The target is an acyl carrier protein: MSLQEAESKISTKDQTSKSLQQESTVFNRVKGIVVQQLGVDSQQVTLQANFSEDLGADSLDTVELVMAIEEEFGIEIPDENAEKIVRLSDAVEFIKKAIKSN

The starting binder is a nanobody: QVQLQESGGGLVQPGGSLRLSCAASGFTFSDYAMSWVRQAPGEGREWVSSINKRGSKAYYADSVKGRFTIARDNVKNTLYLLMDSLKSDDTAVYYCARFGGRRHRGLDSWGQGTQVTVSS

This is the structural model for those sequences.
């Protein structure tokens, strides 16, 4: 393995690691907000968790979560997009797209 | 001490308008998101509207969307609810409330409420 090949492989891995780290960071930041705001066990807060059915969020909780997410990530979540955010994965996916557009 | 005092309620005919105000003191108003919640006779409390700390984004229950407008003035430490096209179903005590943020899930402080009565 040449030094150039090793450096190229390290650079590619570093880019991939940054992408994975960004996804993990977004998920962990949203999870932290959800745990704090809803008072649920962190183990309950998975990507598949439904905010209402699994985590017990009501309409007020949902608004508070949306506001906390907007503030944390410096984004705005339009009402039509907020209505489609049912699971943690929906929120994470929206945030990742919104951050790229900033 | 956190203090929230609502005013502006009253008796109004269907289709009429009212402006509710909530004077806030005892805390840094601009650091907190705020909400209006209402309670009709014999019913539980119903979330009406919320506004973020900067006043840049507002949220509404479907039942009031397009008819009510929430606003805040962070210089005067006042929250507002502008109510148009009032219906009998809007009859309730309206409460100003503060979100607790990281310390408290949901709303942690409430006013005494102001009565809104919509009667034909």
């Amino acid at each position: 393995m040449s030094l150039q090949e090793a450096e190229s492989k390290i650079s590619t891995k570093d880019q991939t690691s940054k992408s994975l780290q960004q996804e993990s960071t977004v998920f962990n930041r949203v999870k932290g907000i959800v745990v704090q705001q809803l008072g649920v066990d962190s183990q309950q807060v998975t990507l598949q968790a439904n905010f209402s059915e699994d985590l017990g969020a009501d309409s007020l909780d949902t608004v508070e979560l949306v506001m906390a997410i907007e503030e944390e990530f410096g984004i705005e979540i339009p009402d039509e997009n907020a209505e489609k955010i049912v699971r943690l994965s929906d929120a994470v996916e929206f945030i990742k797209k919104a951050i790229k557009s900033n | 001490q956190v203090q929230l005092q609502e005013s502006g309620g009253g008796l109004v005919q269907p289709g009429g308008s009212l402006r509710l105000s909530c004077a806030a003191s005892g805390f840094t108003f601009s650091d907190y998101a705020m909400s209006w919640v209402r309670q009709a006779p014999g019913e539980g409390r119903e979330w009406v509207s919320s506004i973020n700390k900067r006043g840049s984004k507002a949220y509404y229950a479907d039942s009031v969307k397009g008819r009510f407008t929430i606003a805040r003035d962070n210089v005067k430490n006042t929250l507002y609810l502008l109510m148009d096209s009032l219906k009998s179903d809007d009859t309730a005590v309206y409460y100003c409330a503060r979100f607790g943020g990281r310390r408290h899930r949901g709303l942690d402080s409430w006013g005494q409420g102001t009565q809104v009565t919509v009667s034909s």

The site centers on a helical stretch of the target where hydrophobic Leu60, Val63 and Met67 lie among acidic Glu64, Glu70 and Glu71. The nanobody's CDR3 loop reaches toward target Gln36 and Gln37, while CDR2 meets the target loop carrying Glu76 and Ile77. Residues are numbered sequentially along each chain, not by an antibody scheme.

All structures and binding outcomes here are computed predictions, with no assay behind them. Each step edits the baseline, the best binder so far.

## Step 1: Two tyrosines

What happens on changing asparagine 52 to tyrosine in CDR2 and arginine 105 to tyrosine in CDR3? The variant ranks far lower. In the baseline, Asn52 only grazes target Met67, while Arg105 rests against target Gln37 and hydrogen-bonds to the Leu38 backbone. The variant cannot be placed reliably on the target, so its contacts offer no explanation.

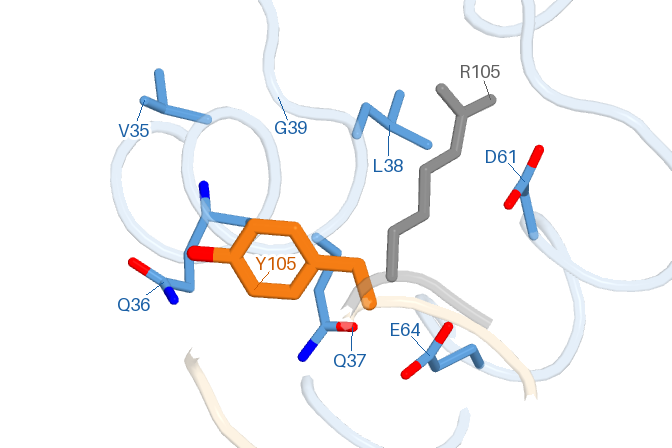
Arginine 105 to tyrosine, overlaid on the baseline pose near target Gln37 and Leu38, with the old side chain gray, the new one orange and target residues blue. Dashes in these pictures mark polar contacts in a single prediction; only those that persist from model to model count as bonds in the text.

## Step 2: A polar ring in CDR3

How does phenylalanine 99 to histidine fare? It is predicted to bind more tightly and becomes the baseline. Phe99 lay against target Leu60, Glu64 and Met67. His99 gives up Leu60, keeps the other two and adds a hydrogen bond to Glu64. A ring that can donate a hydrogen bond probably suits this boundary between oily and acidic surface.

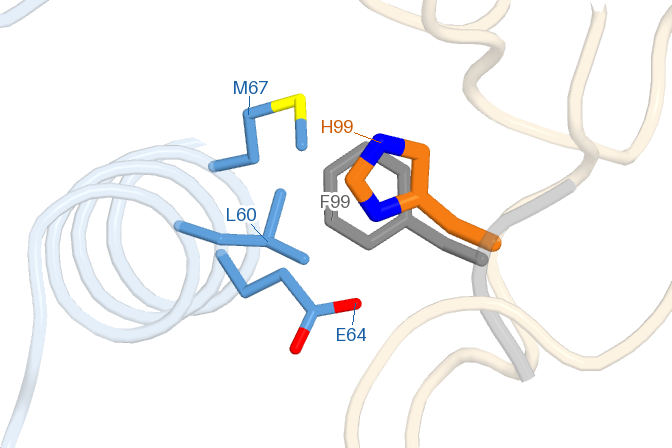
Phenylalanine 99 to histidine beside target Leu60, Glu64 and Met67.

## Step 3: A smaller ring in CDR2

What about tyrosine 59 to histidine? Predicted binding is much worse, and the edit is dropped. Tyr59 covers target Val63, Val66 and Met67 and hydrogen-bonds to Glu70. This baseline may depend on that coverage, though the variant gives no trustworthy pose to check.

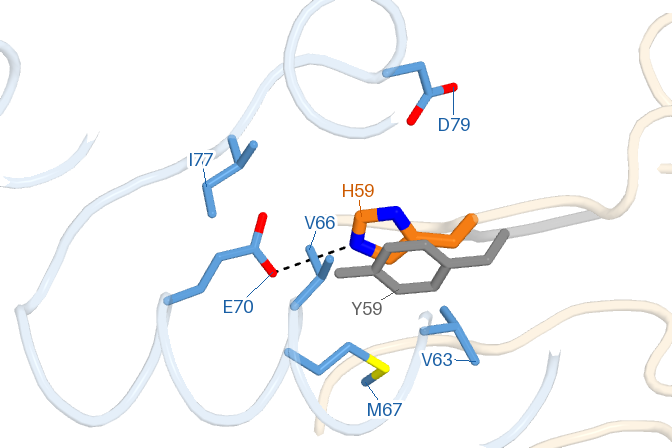
Tyrosine 59 to histidine near target Val63, Val66, Met67 and Glu70.

## Step 4: Rearranging charges

What follows from lysine 57 to histidine in CDR2, with arginine 105 to leucine and glycine 106 to arginine in CDR3? The modelled interface improves, and all three carry forward.

Leu105 lies across target Met67, Ala68 and Glu71, where Arg105 had reached toward Gln37, Leu38 and Asp61. Arg106 bonds to the target's Gln37 backbone, replacing glycine's backbone bond to Glu64. His57 trades lysine's salt bridge with target Glu70 for a hydrogen bond to Glu76 and contact with Ile77 and Pro78. Burying leucine against the helix plausibly helps, but no edit is isolated.

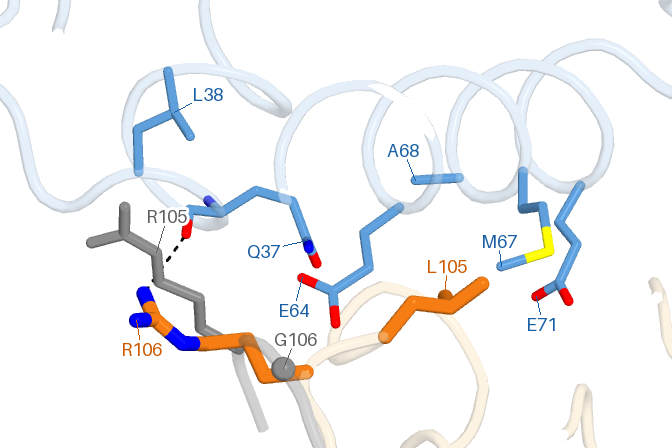
Arginine 105 to leucine and glycine 106 to arginine near target Gln37, Met67 and Ala68, with the old binder overlaid on the new pose.

## Step 5: Threonine and glutamate

How does the design respond to leucine 105 to threonine and arginine 106 to glutamate? It ranks far lower, with no dependable pose. Threonine offers less hydrophobic surface to target Met67 and Ala68, and glutamate brings negative charge to an acidic site. Either could be responsible.

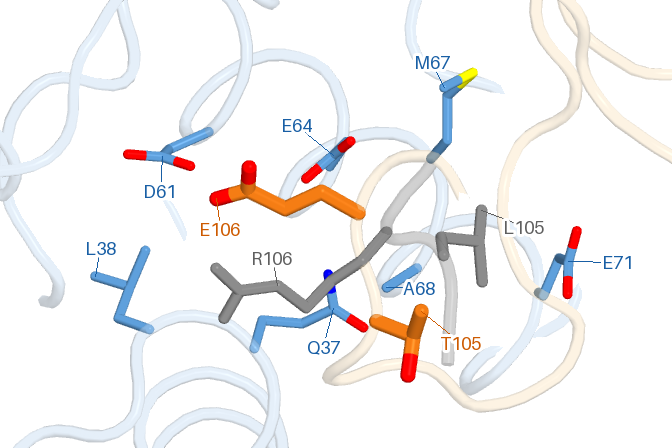
Leucine 105 to threonine and arginine 106 to glutamate, overlaid on the baseline pose near target Gln37, Asp61, Glu64 and Met67.

## Step 6: Rings in CDR1 and CDR2

What if alanine 33 to phenylalanine accompanies tyrosine 59 to histidine? The pair is predicted to boost binding greatly and joins the baseline. Ala33 touched target Met67, whereas Phe33 reaches Glu71 too. His59 gives up tyrosine's contact with target Val66 and Met67 but hydrogen-bonds to both Glu70 and Asp79.

The same histidine edit ranked far lower in step 3, so context matters. Phe33 may supply the coverage of Met67 that tyrosine vacates, although the edits from step 4 could also contribute.

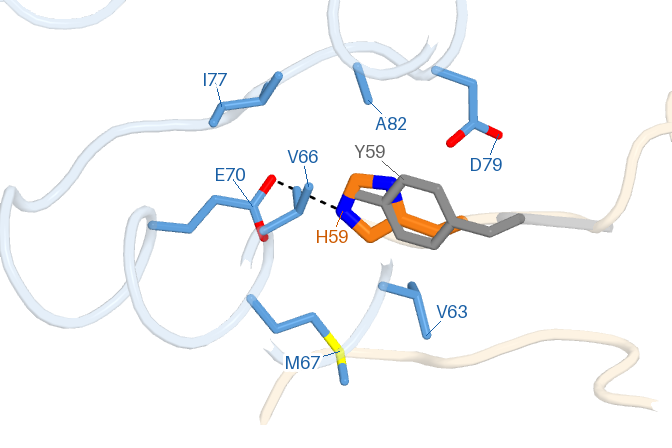
Tyrosine 59 to histidine among target Val63, Met67, Glu70 and Asp79.

## Step 7: Positions 50, 59 and 103

Where do serine 50 to threonine, histidine 59 to tyrosine and arginine 103 to glutamine leave the design? Far lower in the ranking. Thr50 adds target Val63 to serine's contact with Met67, and Gln103 makes a backbone bond to target Gln36, which arginine only brushed. Tyr59 touches more of the target than histidine but loses the hydrogen bond to Asp79, as does the backbone of binder Tyr60. Those bonds may matter more than the added packing.

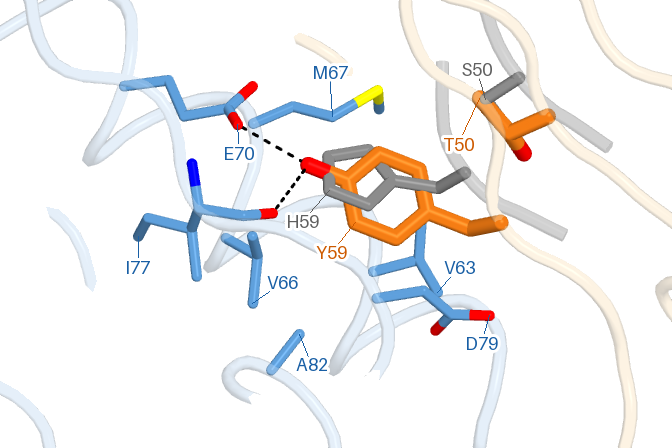
Histidine 59 to tyrosine and serine 50 to threonine near target Val63, Met67, Glu70 and Asp79.

## Step 8: Three histidines

What comes of histidine 59 to tyrosine, histidine 99 to phenylalanine and histidine 104 to serine? The modelled interface deteriorates sharply. Tyr59 and Phe99 still contact target Asp79 and Glu64, respectively, but neither keeps histidine's hydrogen bond to that acid. The smaller Ser104 no longer rests on target Gln37. The cost cannot be divided among the three.

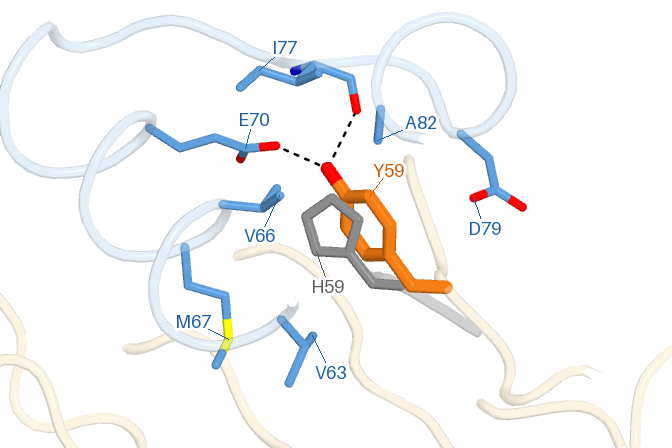
Histidine 59 to tyrosine beside target Val66, Glu70, Asp79 and Ala82.

## Step 9: Glycine in CDR3

What does leucine 105 to glycine do alone? It is predicted to diminish binding greatly. Leu105 covers target Met67 and Ala68 and bonds through its backbone to Gln37, while glycine holds no lasting contact. The side chain probably anchors the loop, and glycine's flexibility may loosen it further.

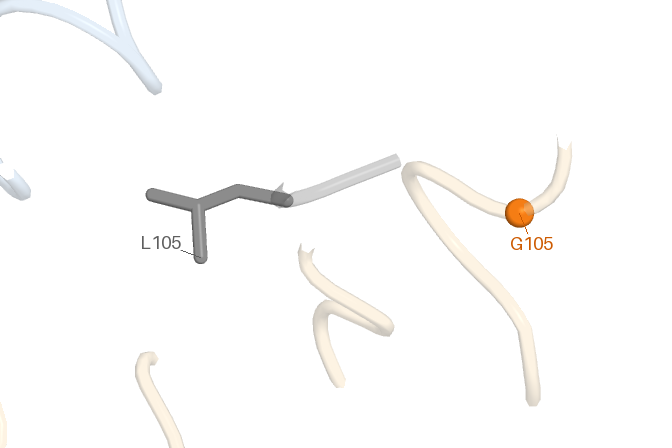
Leucine 105 to glycine, with the old binder overlaid on the new pose.

## Step 10: Positions 56, 59 and 103

How about serine 56 to isoleucine, histidine 59 to phenylalanine and arginine 103 to lysine? This variant is predicted to bind much more weakly. Positions 56 and 103 remain at the fringe of the interface. Phe59 sits against target Val63, Val66 and Met67 but cannot hydrogen-bond to Glu70 or Asp79, making it the likeliest cause.

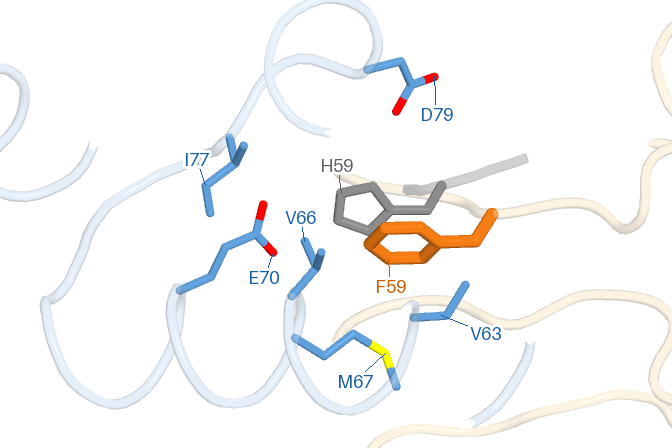
Histidine 59 to phenylalanine among target Val63, Val66, Met67, Glu70 and Asp79.

## Step 11: Two histidines

What if histidine 59 to tyrosine and histidine 104 to serine are made with His99 retained? The design ranks lower. Again, the hydrogen bond from position 59 to target Asp79 disappears, and Ser104 scarcely reaches target Gln37. The drop is smaller than in step 8, supporting histidine over phenylalanine at 99.

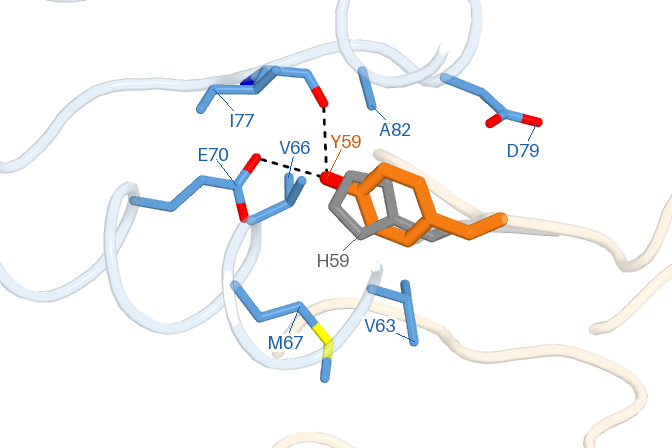
Histidine 59 to tyrosine near target Val63, Glu70, Ile77 and Asp79.

## Step 12: A glutamine and two arginines

What is the effect of lysine 53 to glutamine, serine 56 to arginine and leucine 105 to arginine? The variant is predicted to bind far worse. At 53, a salt bridge with target Glu71 becomes a hydrogen bond, and Arg56 finds no stable partner where serine skimmed Glu76. Arg105 forms its own bridge to Glu71 but loses leucine's hold on target Met67 and Gln37. Extra positive charge apparently cannot replace that fit.

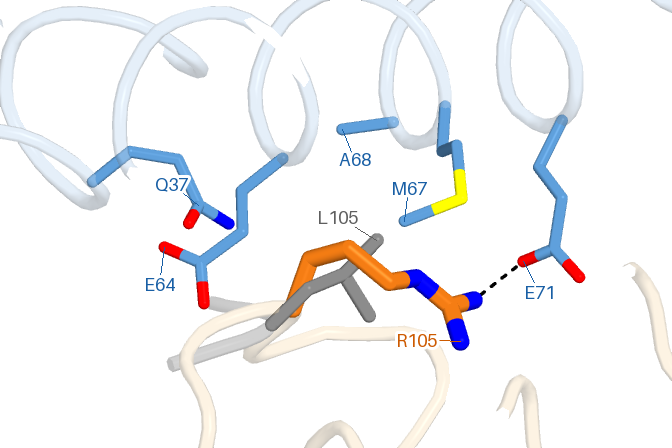
Leucine 105 to arginine near target Glu64, Met67, Ala68 and Glu71.

## Step 13: A leucine and two asparagines

How do lysine 53 to leucine, leucine 105 to asparagine and arginine 106 to asparagine fare together? The modelled interface deteriorates. Leu53 touches target Glu71 without lysine's salt bridge, and Asn105 keeps none of leucine's contacts. Arg106, which pairs with target Asp61 in this baseline, gives way to an asparagine bonded to Glu64. Lost charge pairing and lost packing may both count.

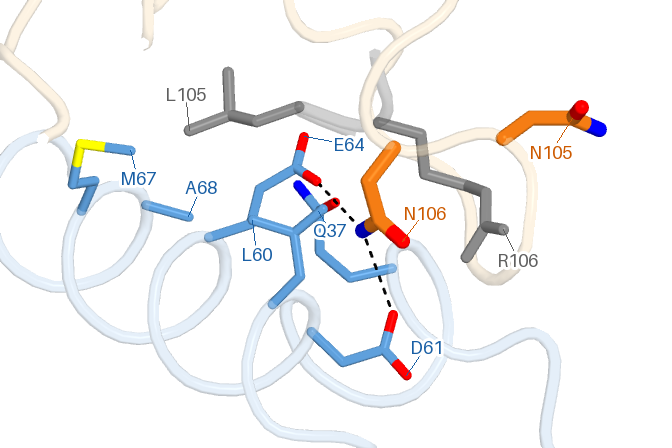
Arginine 106 to asparagine and leucine 105 to asparagine near target Asp61, Glu64 and Met67.

## Step 14: Arginine between two acids

What does histidine 59 to arginine bring? A much lower rank, even though Arg59 forms salt bridges with target Glu70 and Asp79. Histidine's contact with target Val63 goes, and binder His57 loses its bond to Glu70. The longer side chain may disturb its neighbors more than its charge repays.

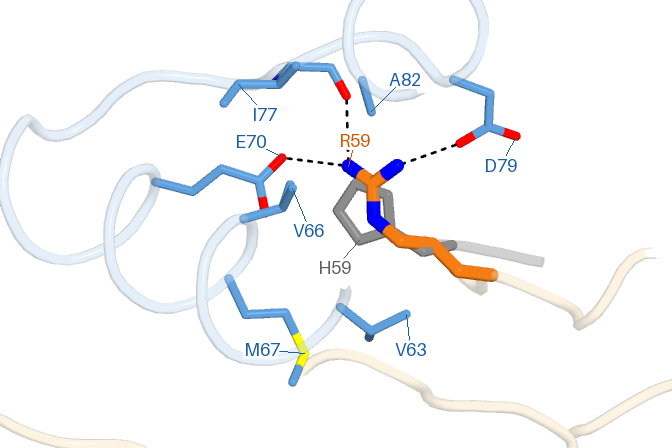
Histidine 59 to arginine beside target Val63, Glu70, Ile77 and Asp79.

## Step 15: Redistributing rings

What happens with phenylalanine 33 to alanine, histidine 57 to tyrosine and leucine 105 to tyrosine? Predicted binding is far weaker. Ala33 loses target Glu71 and hardly reaches Met67. Tyr57 lies along the target loop without histidine's bonds to Glu70 and the Ile77 backbone. Tyr105 spreads beyond leucine's footprint onto target Glu64 and Glu71, perhaps displacing binder His99, which loses Glu64. Any of these could contribute.

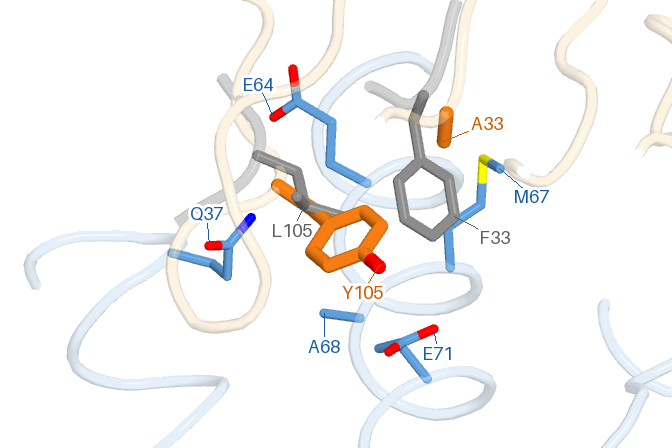
Leucine 105 to tyrosine and phenylalanine 33 to alanine near target Glu64, Met67, Ala68 and Glu71.

## Step 16: Lysine in CDR2

How does histidine 59 to lysine compare? It is predicted to bind much more weakly. Lys59 pairs with target Glu70 and touches Val66 and Asp79, but lacks histidine's hydrogen bond to Asp79 and its contact with Val63. As with arginine, charge seems a poor substitute for the compact ring.

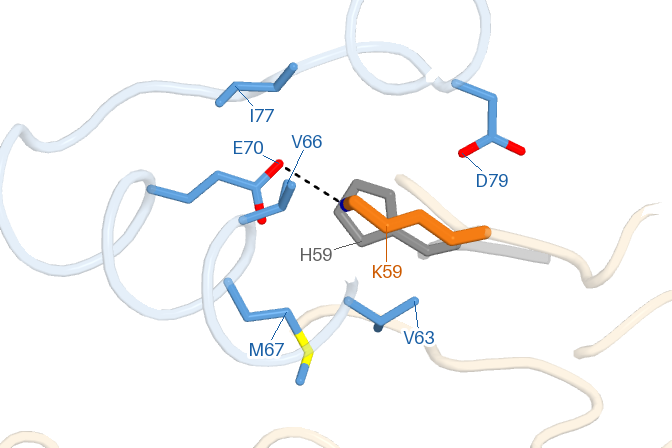
Histidine 59 to lysine near target Val63, Val66, Glu70 and Asp79.

## What the target wants

The best design comes from step 6 and ranks far higher than the start, with a confidently predicted interface. It carries Phe33, His57, His59, His99, Leu105 and Arg106: QVQLQESGGGLVQPGGSLRLSCAASGFTFSDYFMSWVRQAPGEGREWVSSINKRGSHAHYADSVKGRFTIARDNVKNTLYLLMDSLKSDDTAVYYCARHGGRRHLRLDSWGQGTQVTVSS

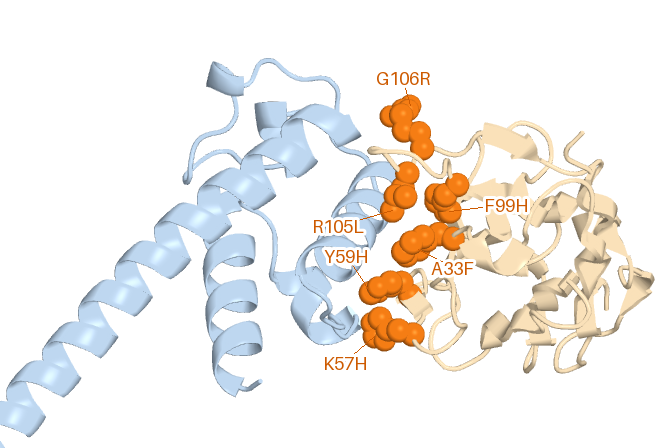
The whole final complex, with the target pale blue, the binder pale orange and side chains that differ from the start as orange spheres.

The predictions favor hydrophobic cover over the target's helix. Binder Phe33 and Leu105 gather around target Met67, while binder Trp47 and Leu107 cover target Leu60. Leu105 has the most direct support, since removing its side chain alone is very costly.

Around that patch, the models favor compact hydrogen-bond donors facing the target's acids: binder His99 for Glu64, His57 for Glu70, and His59 for both Glu70 and Asp79. Positive charges fit at the rim, where binder Lys53, Lys65 and Arg106 pair with target Glu71, Glu83 and Asp61, respectively.

The predictions argue against tiny or polar residues at 105 and, less directly, an acid at 106. With the other favored residues in place, they also disfavor larger rings or long positive side chains at 59. That preference depends on context, because histidine there ranks higher only alongside Phe33 and the edits from step 4.